Designing a minibinder against a putative quinol monooxygenase from Altererythrobacter

Target sequence: MIIVMGYIGLPAAEQDKAMEAISALVSATRQEVGCISYSFARDLLDPDIVRISEEWASEDALKAHGQQPHMAEFGKVAATLGITARALNRYVAGDGVPI

Starting binder sequence: QKELLKKANNLFAFYFGLADFPEEYFTEELQKKFMMAFAEAFMAFYQVETEEEFEEVKEEFSSYMSELIDEVLENMEEREKEALQ

Backbone model:
């Protein structure tokens, strides 16, 4: 399993403009083969941070995700936003165990 | 100036995903245009000293990149139509 975790800096004022594009990206991504979970979330203590969490069944699934039309469409919109930071990492993980 | 270059690098990261698209859609001609646009934008951003200059370069680069992305998406759409016939 592959976990992707991190954040983007997106000023709170820009987030309303981005909401439709984020919704389209997340909705389409959740339909992809091998997508276990995919979420954008506002940071409760820093309103200019959007947290990103993803779970993928395999490296191949994550690679295929990068080639989807909805990823290219989001890229066009993201370029019009005032993104201030981007920090994302991928991790190889075993199956999740409830805690 | 360092802060403005950091903003430019963040902008570039959102476009790097196109490099992974299949050559059926992201043709050799489009790949050349993509690489040339990046090189020109990098040189322009390197010379930027103000937020106003940054926004001008960003707007020009983003507009051109949007055109290239639209061509990739059109190629994908046409392939889908052919498969349905």
């Amino acid at each position: 399993m592959i976990i992707v975790m991190g954040y983007i800096g997106l000023p709170a004022a820009e987030q309303d403009k981005a909401m439709e594009a984020i919704s389209a990206l997340v909705s389409a991504t959740r339909q992809e083969v091998g997508c276990i979970s995919y979420s954008f979330a506002r940071d409760l203590l820093d309103p200019d941070i959007v947290r990103i969490s993803e779970e993928w069944a395999s490296e191949d699934a994550l690679k295929a995700h990068g080639q989807q039309p909805h990823m290219a469409e989001f890229g066009k919109v993201a370029a019009t936003l005032g993104i201030t930071a981007r920090a994302l990492n991928r991790y190889v993980a075993g199956d999740g165990v409830p805690i | 100036q360092k802060e403005l270059l950091k903003k430019a690098n963040n902008l570039f990261a959102f476009y790097f995903g196109l490099a992974d698209f299949p050559e059926e859609y992201f043709t050799e001609e489009l790949q050349k245009k993509f690489m040339m646009a990046f090189a020109e934008a990098f040189m322009a951003f390197y010379q930027v000293e103000t937020e106003e200059e940054f926004e001008e370069v960003k707007e020009e680069f983003s507009s051109y990149m949007s055109e290239l992305i639209d061509e990739v998406l059109e190629n994908m759409e046409e392939r889908e139509k052919e498969a349905l016939q």

All the structures and binding effects described here are computed predictions, and none has been measured.

The first candidate is N10E+F14L, and its predicted effect on binding is detrimental. Both substitutions lie in the binder's first helix, one adding a negative charge and the other replacing an aromatic ring with a smaller aliphatic group. Neither the starting design nor the variant settles reliably on the target, so contacts cannot explain the loss. The starting design remains the incumbent.

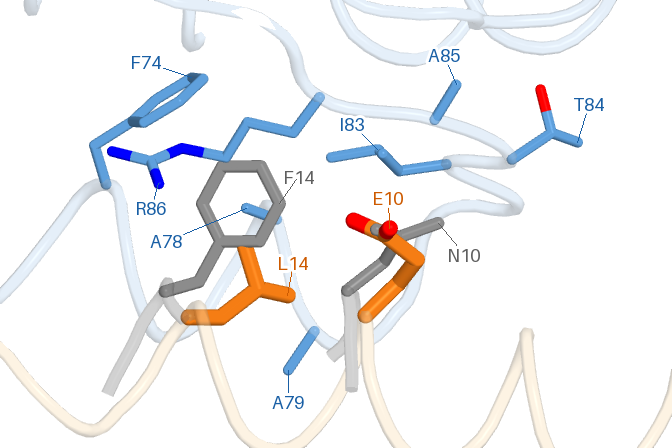
N10E+F14L near target F74, A78 and I83 to R86, with old side chains gray, new ones orange and target residues blue, as in all the close-ups. Dashes in these pictures mark polar contacts in a single prediction; the text counts only contacts that most of the models share.

G17D leaves the design about as good a binder in the prediction. It puts a carboxylate on the first helix where there was no side chain, but with the binding position still undefined, we cannot assign it a partner. The incumbent stays.

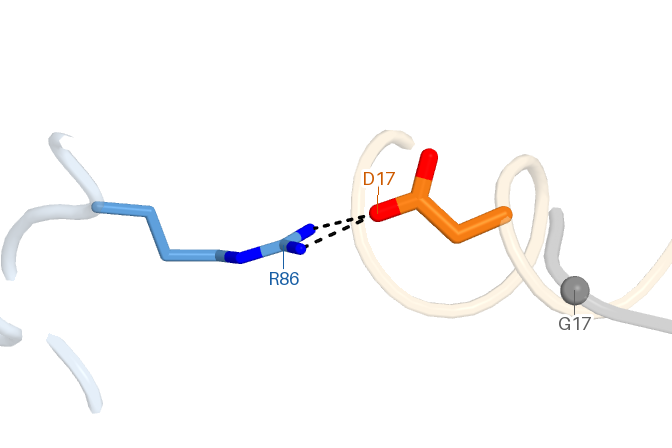
G17D and target R86.

Under L18M+S62A+L73M, predicted affinity moves downward. A leucine in the first helix and another in the third become more flexible methionines, and position 62, also in the third, loses its hydroxyl. Again there is no dependable complex to interpret, and all three are dropped.

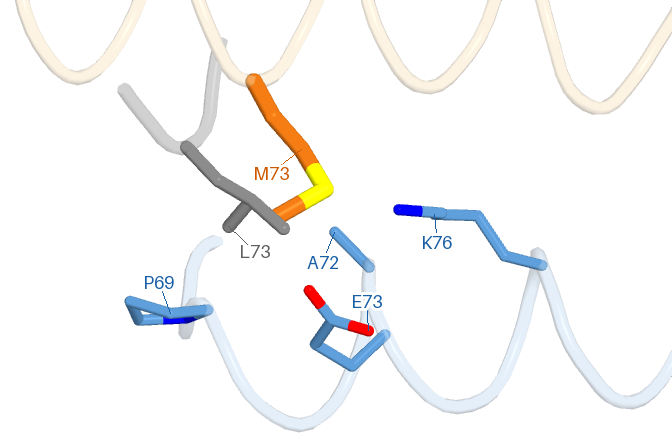
L73M beside target P69, A72, E73 and K76.

As a result of F21S+P22Q+E24D+S66I, the binder gains predicted affinity, and for the first time it takes a well-defined position. At the end of the first helix, S21 rests against target G66, while Q22 hydrogen-bonds to the G66 backbone and touches Q67. In the following loop, D24 hydrogen-bonds to target Q67. On the third helix, I66 lies against target K76 and A79.

Glycine leaves the target's main chain exposed, so a small serine and a hydrogen-bonding glutamine plausibly suit this spot better than phenylalanine and proline. Isoleucine, meanwhile, offers a nonpolar surface to the alanine methyl and the lysine's hydrocarbon stem. We cannot divide the credit, and all four pass into the new incumbent.

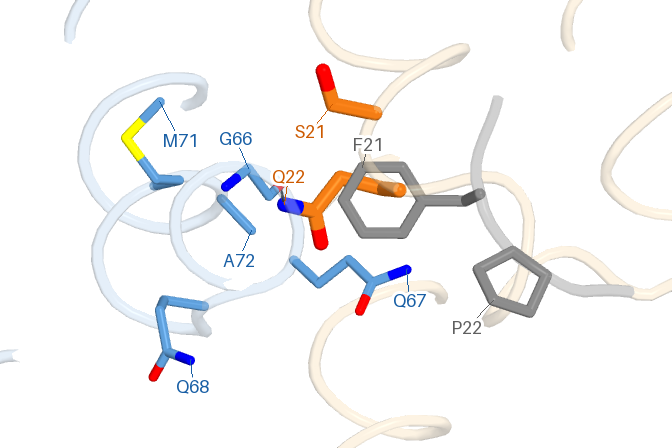
F21S+P22Q with target G66, Q67, Q68, M71 and A72.

By the model's reckoning, the S21N+Q22S+Y25T+M76V variant is a much weaker binder than the incumbent, and its placement becomes uncertain. These substitutions all affect one end of the interface, where binder S21 and Q22 meet target G66 and Q67, the loop residue Y25 grazes Q67, and M76 on the third helix covers Q68 and P69. Serine and valine may be too short to replace glutamine and methionine, though any of the four could be responsible. None is kept.

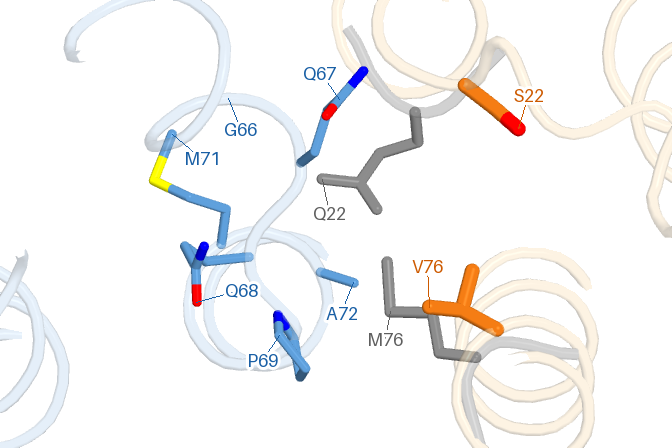
Q22S+M76V with target G66 to P69, M71 and A72.

Relative to the incumbent, M76Q makes the predicted interaction much weaker. This substitution alone is enough to leave the complex poorly defined. Glutamine has about the reach of methionine but ends in a polar amide, so I infer that this version of the binder relies on nonpolar contact with target Q68 and P69. M76 stays.

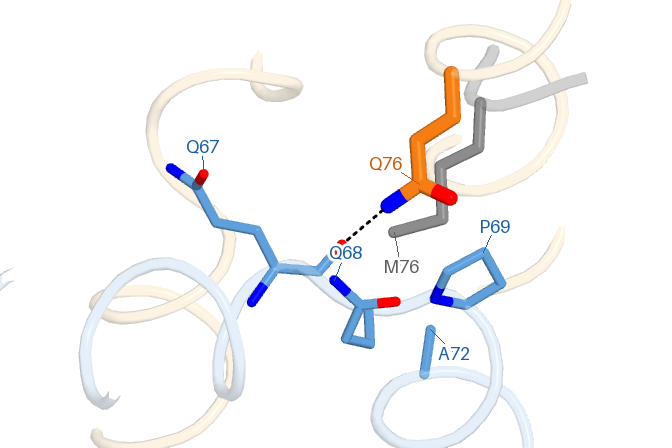
M76Q beside target Q67, Q68, P69 and A72.

The computed effect of N10A+R79A on binding is favorable. Binder N10 lies against T84 and A85 on a target strand and hydrogen-bonds to the T84 backbone. Alanine gives up that bond but still touches both residues, and may help by fitting compactly and favoring the helix. Position 79, on the binder's third helix, has no persistent target contact as either residue. The contacts do not really explain the gain, but both alanines are carried forward.

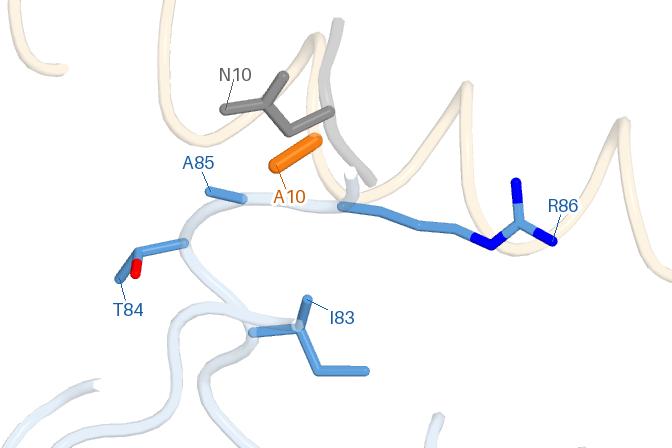
N10A against target I83, T84, A85 and R86.

I69Y leaves the design a stronger predicted binder. On the third helix, the isoleucine contacts target A72, G75 and K76, and the tyrosine keeps A72 and K76. A broad ring may sit well on this helical surface of small residues and a lysine stem.

The benefit could also be indirect, because the first helix changes its contacts. Binder K7 now reaches target T84, Y15 reaches G75 and L18 reaches M71, while binder A10, F14 and Y25 release T84, I83 and Q67, respectively. Y69 joins the incumbent.

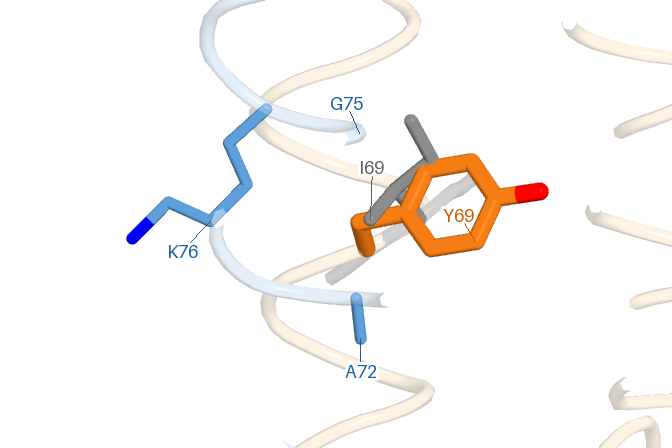
I69Y with target A72, G75 and K76.

Under F14Y+D70L, predicted affinity falls sharply and the binder no longer has a reliable position. In the incumbent, F14 sits against target F74, G75 and A78, and D70 on the third helix forms a salt bridge with target K76. The candidate introduces a hydroxyl at a nonpolar patch and removes the lysine's countercharge. Either could be costly, and both are discarded.

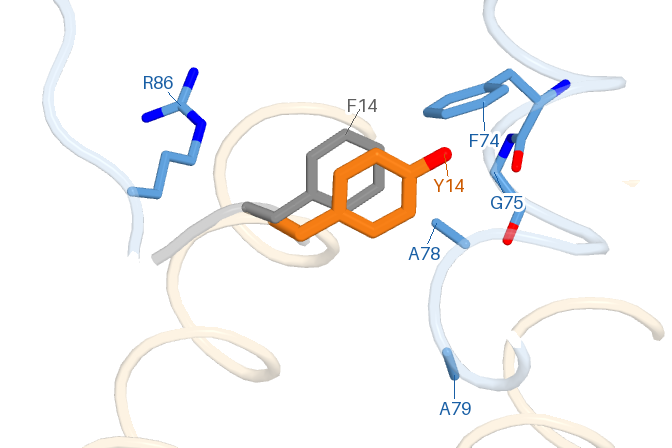
F14Y with target F74, G75, A78, A79 and R86.

As a result of A13M+Q22D, a great deal of predicted affinity is lost, along with any defined binding mode. Binder A13, in the first helix, only brushes target R86, and methionine might crowd it. Binder Q22 at this stage hydrogen-bonds to the backbone of target G66 and Q68 and rests on A72. Aspartate is shorter and cannot donate a hydrogen bond to a carbonyl, which offers another explanation. The incumbent stands.

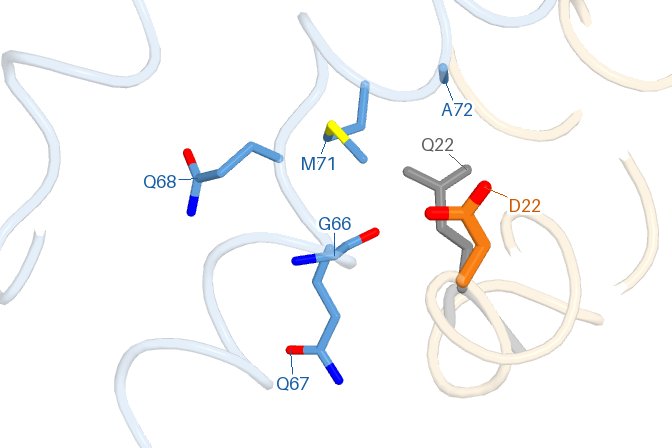
Q22D near target G66, Q67, Q68, M71 and A72.

The model rates K7M+Y15H+G17D a stronger binder than the incumbent. All three lie in the first helix. M7 keeps the lysine's contact with target T84, without the charge. H15 gives up the tyrosine's hydrogen bonds to the backbone of target G75 and A79, and lies against A78 and A79. D17 forms a salt bridge with target R86, where glycine made no lasting contact.

Elsewhere, binder F14 regains target I83 and S62 hydrogen-bonds to the A79 backbone, while Q22 loses its bond to Q68 and M76 loses contact with A72. The salt bridge is an appealing explanation, but G17D alone was neutral in the starting design, so it may help only once the binder is seated, or its companions may supply the gain. All three are retained.

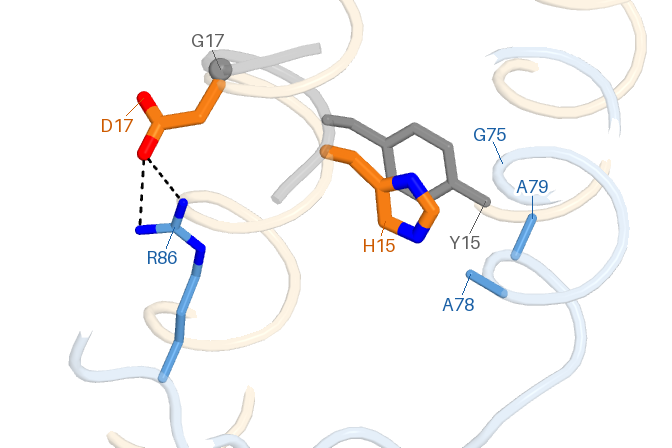
Y15H+G17D with target G75, A78, A79 and R86.

Relative to the incumbent, F14M makes the modelled interaction much weaker. The phenylalanine contacts target F74, A78, I83 and R86. Methionine keeps the others but loses F74, and binder Y69 also parts from target A72. Since this substitution stands alone and both residues are nonpolar, the result suggests that the ring's shape and its contact with F74 matter. That would also fit the earlier loss with leucine here. F14 stays.

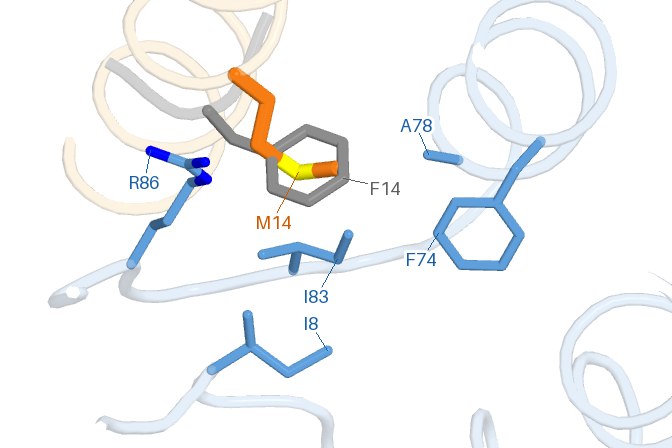
F14M among target I8, F74, A78, I83 and R86.

The predicted effect of K6R+M76Q on binding is roughly neutral. Position 6, in the first helix, only skims target T84 as either residue. Q76 keeps contact with target P69 and exchanges the Q68 contact for a hydrogen bond to the Q67 backbone. Binder Q22 gains contact with Q67 and a bond to the Q68 backbone but leaves A72, and L18 leaves M71.

So the glutamine that was damaging earlier is tolerated here. New polar contacts may compensate, although we cannot separate the influence of R6 from that of the improved background. The incumbent is unchanged.

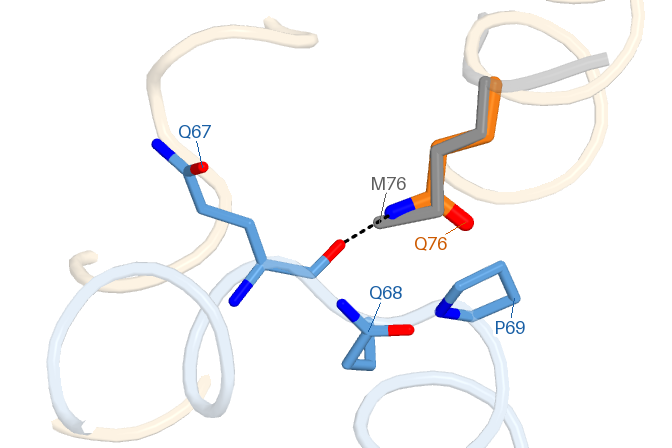
M76Q with target Q67, Q68 and P69.

F14H+Q22D leaves the design a far weaker predicted binder, with no settled position. Histidine puts a smaller, polar ring where binder F14 meets target F74, A78, I83 and R86, and aspartate shortens the side chain that reaches target A72. Both positions have featured in earlier losses, but this pair cannot tell us which matters more. Neither substitution is kept.

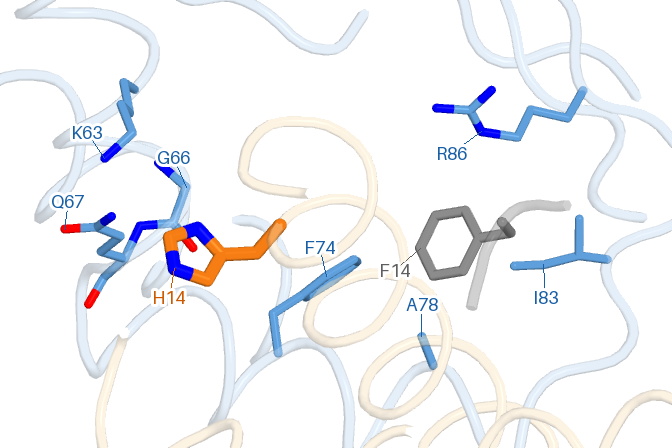
F14H near target F74, A78, I83 and R86, with K63, G66 and Q67 also drawn.

Under K2R, computed affinity hardly moves. This exchange near the start of the first helix preserves the charge, and neither side chain has a sustained contact with the target, so little change is reasonable. K2 remains.

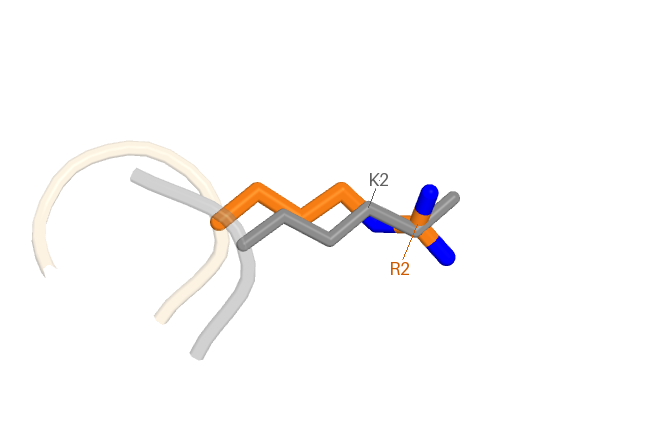
K2R, with no target residue close enough to draw.

As a result of K58R+S62G, predicted affinity toward the target increases. On the third helix, K58 only approaches target T80, L81 and G82, where a helix runs into a loop. R58 hydrogen-bonds to the backbone of T80 and L81 and lies against G82. Its guanidinium group is well suited to the free carbonyls typical of a helix end.

G62 loses the serine's hydrogen bond to target A79 and retains only a marginal contact, while binder Q22 recovers its bond to the Q68 backbone. Arginine looks the likelier contributor, but it is not tested alone. The pair becomes part of the incumbent.

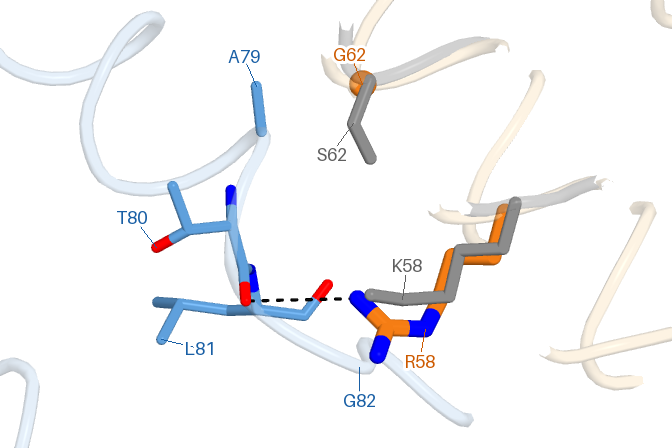
K58R+S62G beside target A79, T80, L81 and G82.

In the model's estimate, T27S+M76Q binds much more weakly than the incumbent, and the complex is again ill defined. Binder T27 is a loop residue with no regular target contact, whereas M76 covers target Q68 and P69. Suspicion falls on the glutamine, although the serine could affect the loop. Given its mixed history, Q76 seems a fragile, context-dependent replacement. Both substitutions are dropped.

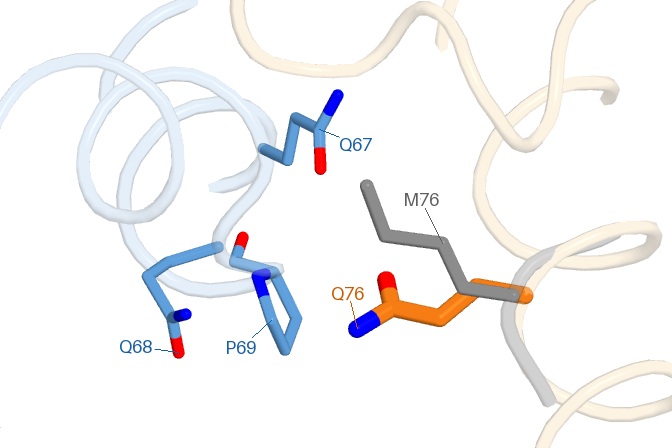
M76Q near target Q67, Q68 and P69.

Relative to the incumbent, D20E+M65I makes the predicted interaction much weaker. Position 20, in the first helix, stays clear of the target. On the third helix, I65 makes fuller contact with target A79 than methionine does, and binder A10 gains I83. However, binder S21 loses its hydrogen bond to the G66 backbone, R58 loses contact with G82, and Y69 with A72. The branched isoleucine may shift the seating of the helices, but the cause is not isolated. The incumbent is retained.

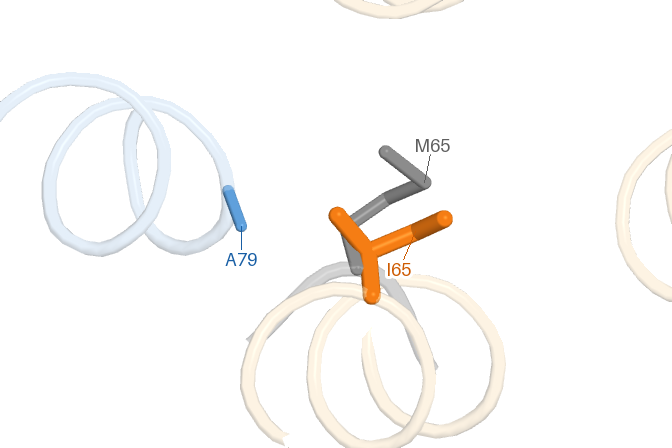
M65I against target A79.

The best design overall is therefore the incumbent established by K58R+S62G. It has a confidently modelled interface and is predicted to bind far better than the start. It carries K7M+N10A+Y15H+G17D+F21S+P22Q+E24D+K58R+S62G+S66I+I69Y+R79A.

Final binder sequence: QKELLKMANALFAFHFDLADSQEDYFTEELQKKFMMAFAEAFMAFYQVETEEEFEEVREEFGSYMIELYDEVLENMEEAEKEALQ

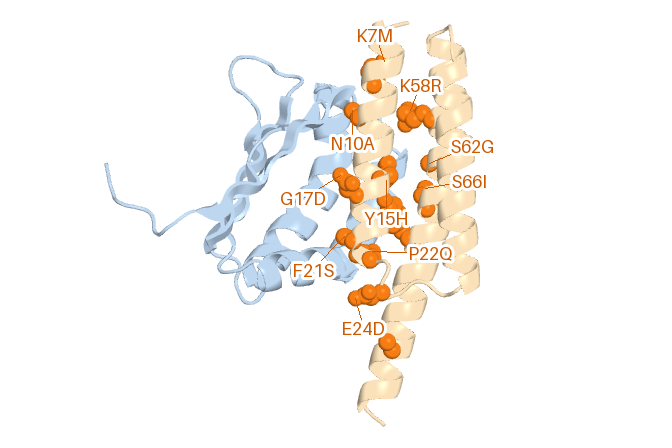
The whole final complex, with the target pale blue, the binder pale orange and side chains that differ from the start as orange spheres.

For this target, the predictions favor a binder that lays its first and third helices over the mostly helical stretch from G66 to T80 and reaches the strand at T84 to R86. The first helix needs phenylalanine at 14 against target F74, A78, I83 and R86. Around it, binder M7 and a small A10 meet the strand, H15 covers target A78 and A79, and L18 meets M71. The third helix contributes largely nonpolar surface, with I66 on target K76 and A79, tyrosine at 69 over A72, G75 and K76, L73 on P69, A72 and E73, and methionine at 76 on Q68 and P69.

The favored polar contacts surround this core, though their individual worth is not isolated. Small S21 and longer Q22 on the binder engage target backbone at G66, Q22 also reaches Q68, and D24 bonds to Q67. Binder R58 meets the backbone of target T80 and L81, while the acidic D17 and D70 pair with target R86 and K76.

The predictions argue most directly against replacing binder F14, and they make glutamine at 76 a risk. Shortening Q22, removing the charge at 70 and placing isoleucine at 65 also appear in large predicted losses, always alongside other substitutions. Conservative swaps near the binder's N terminus show no predicted benefit.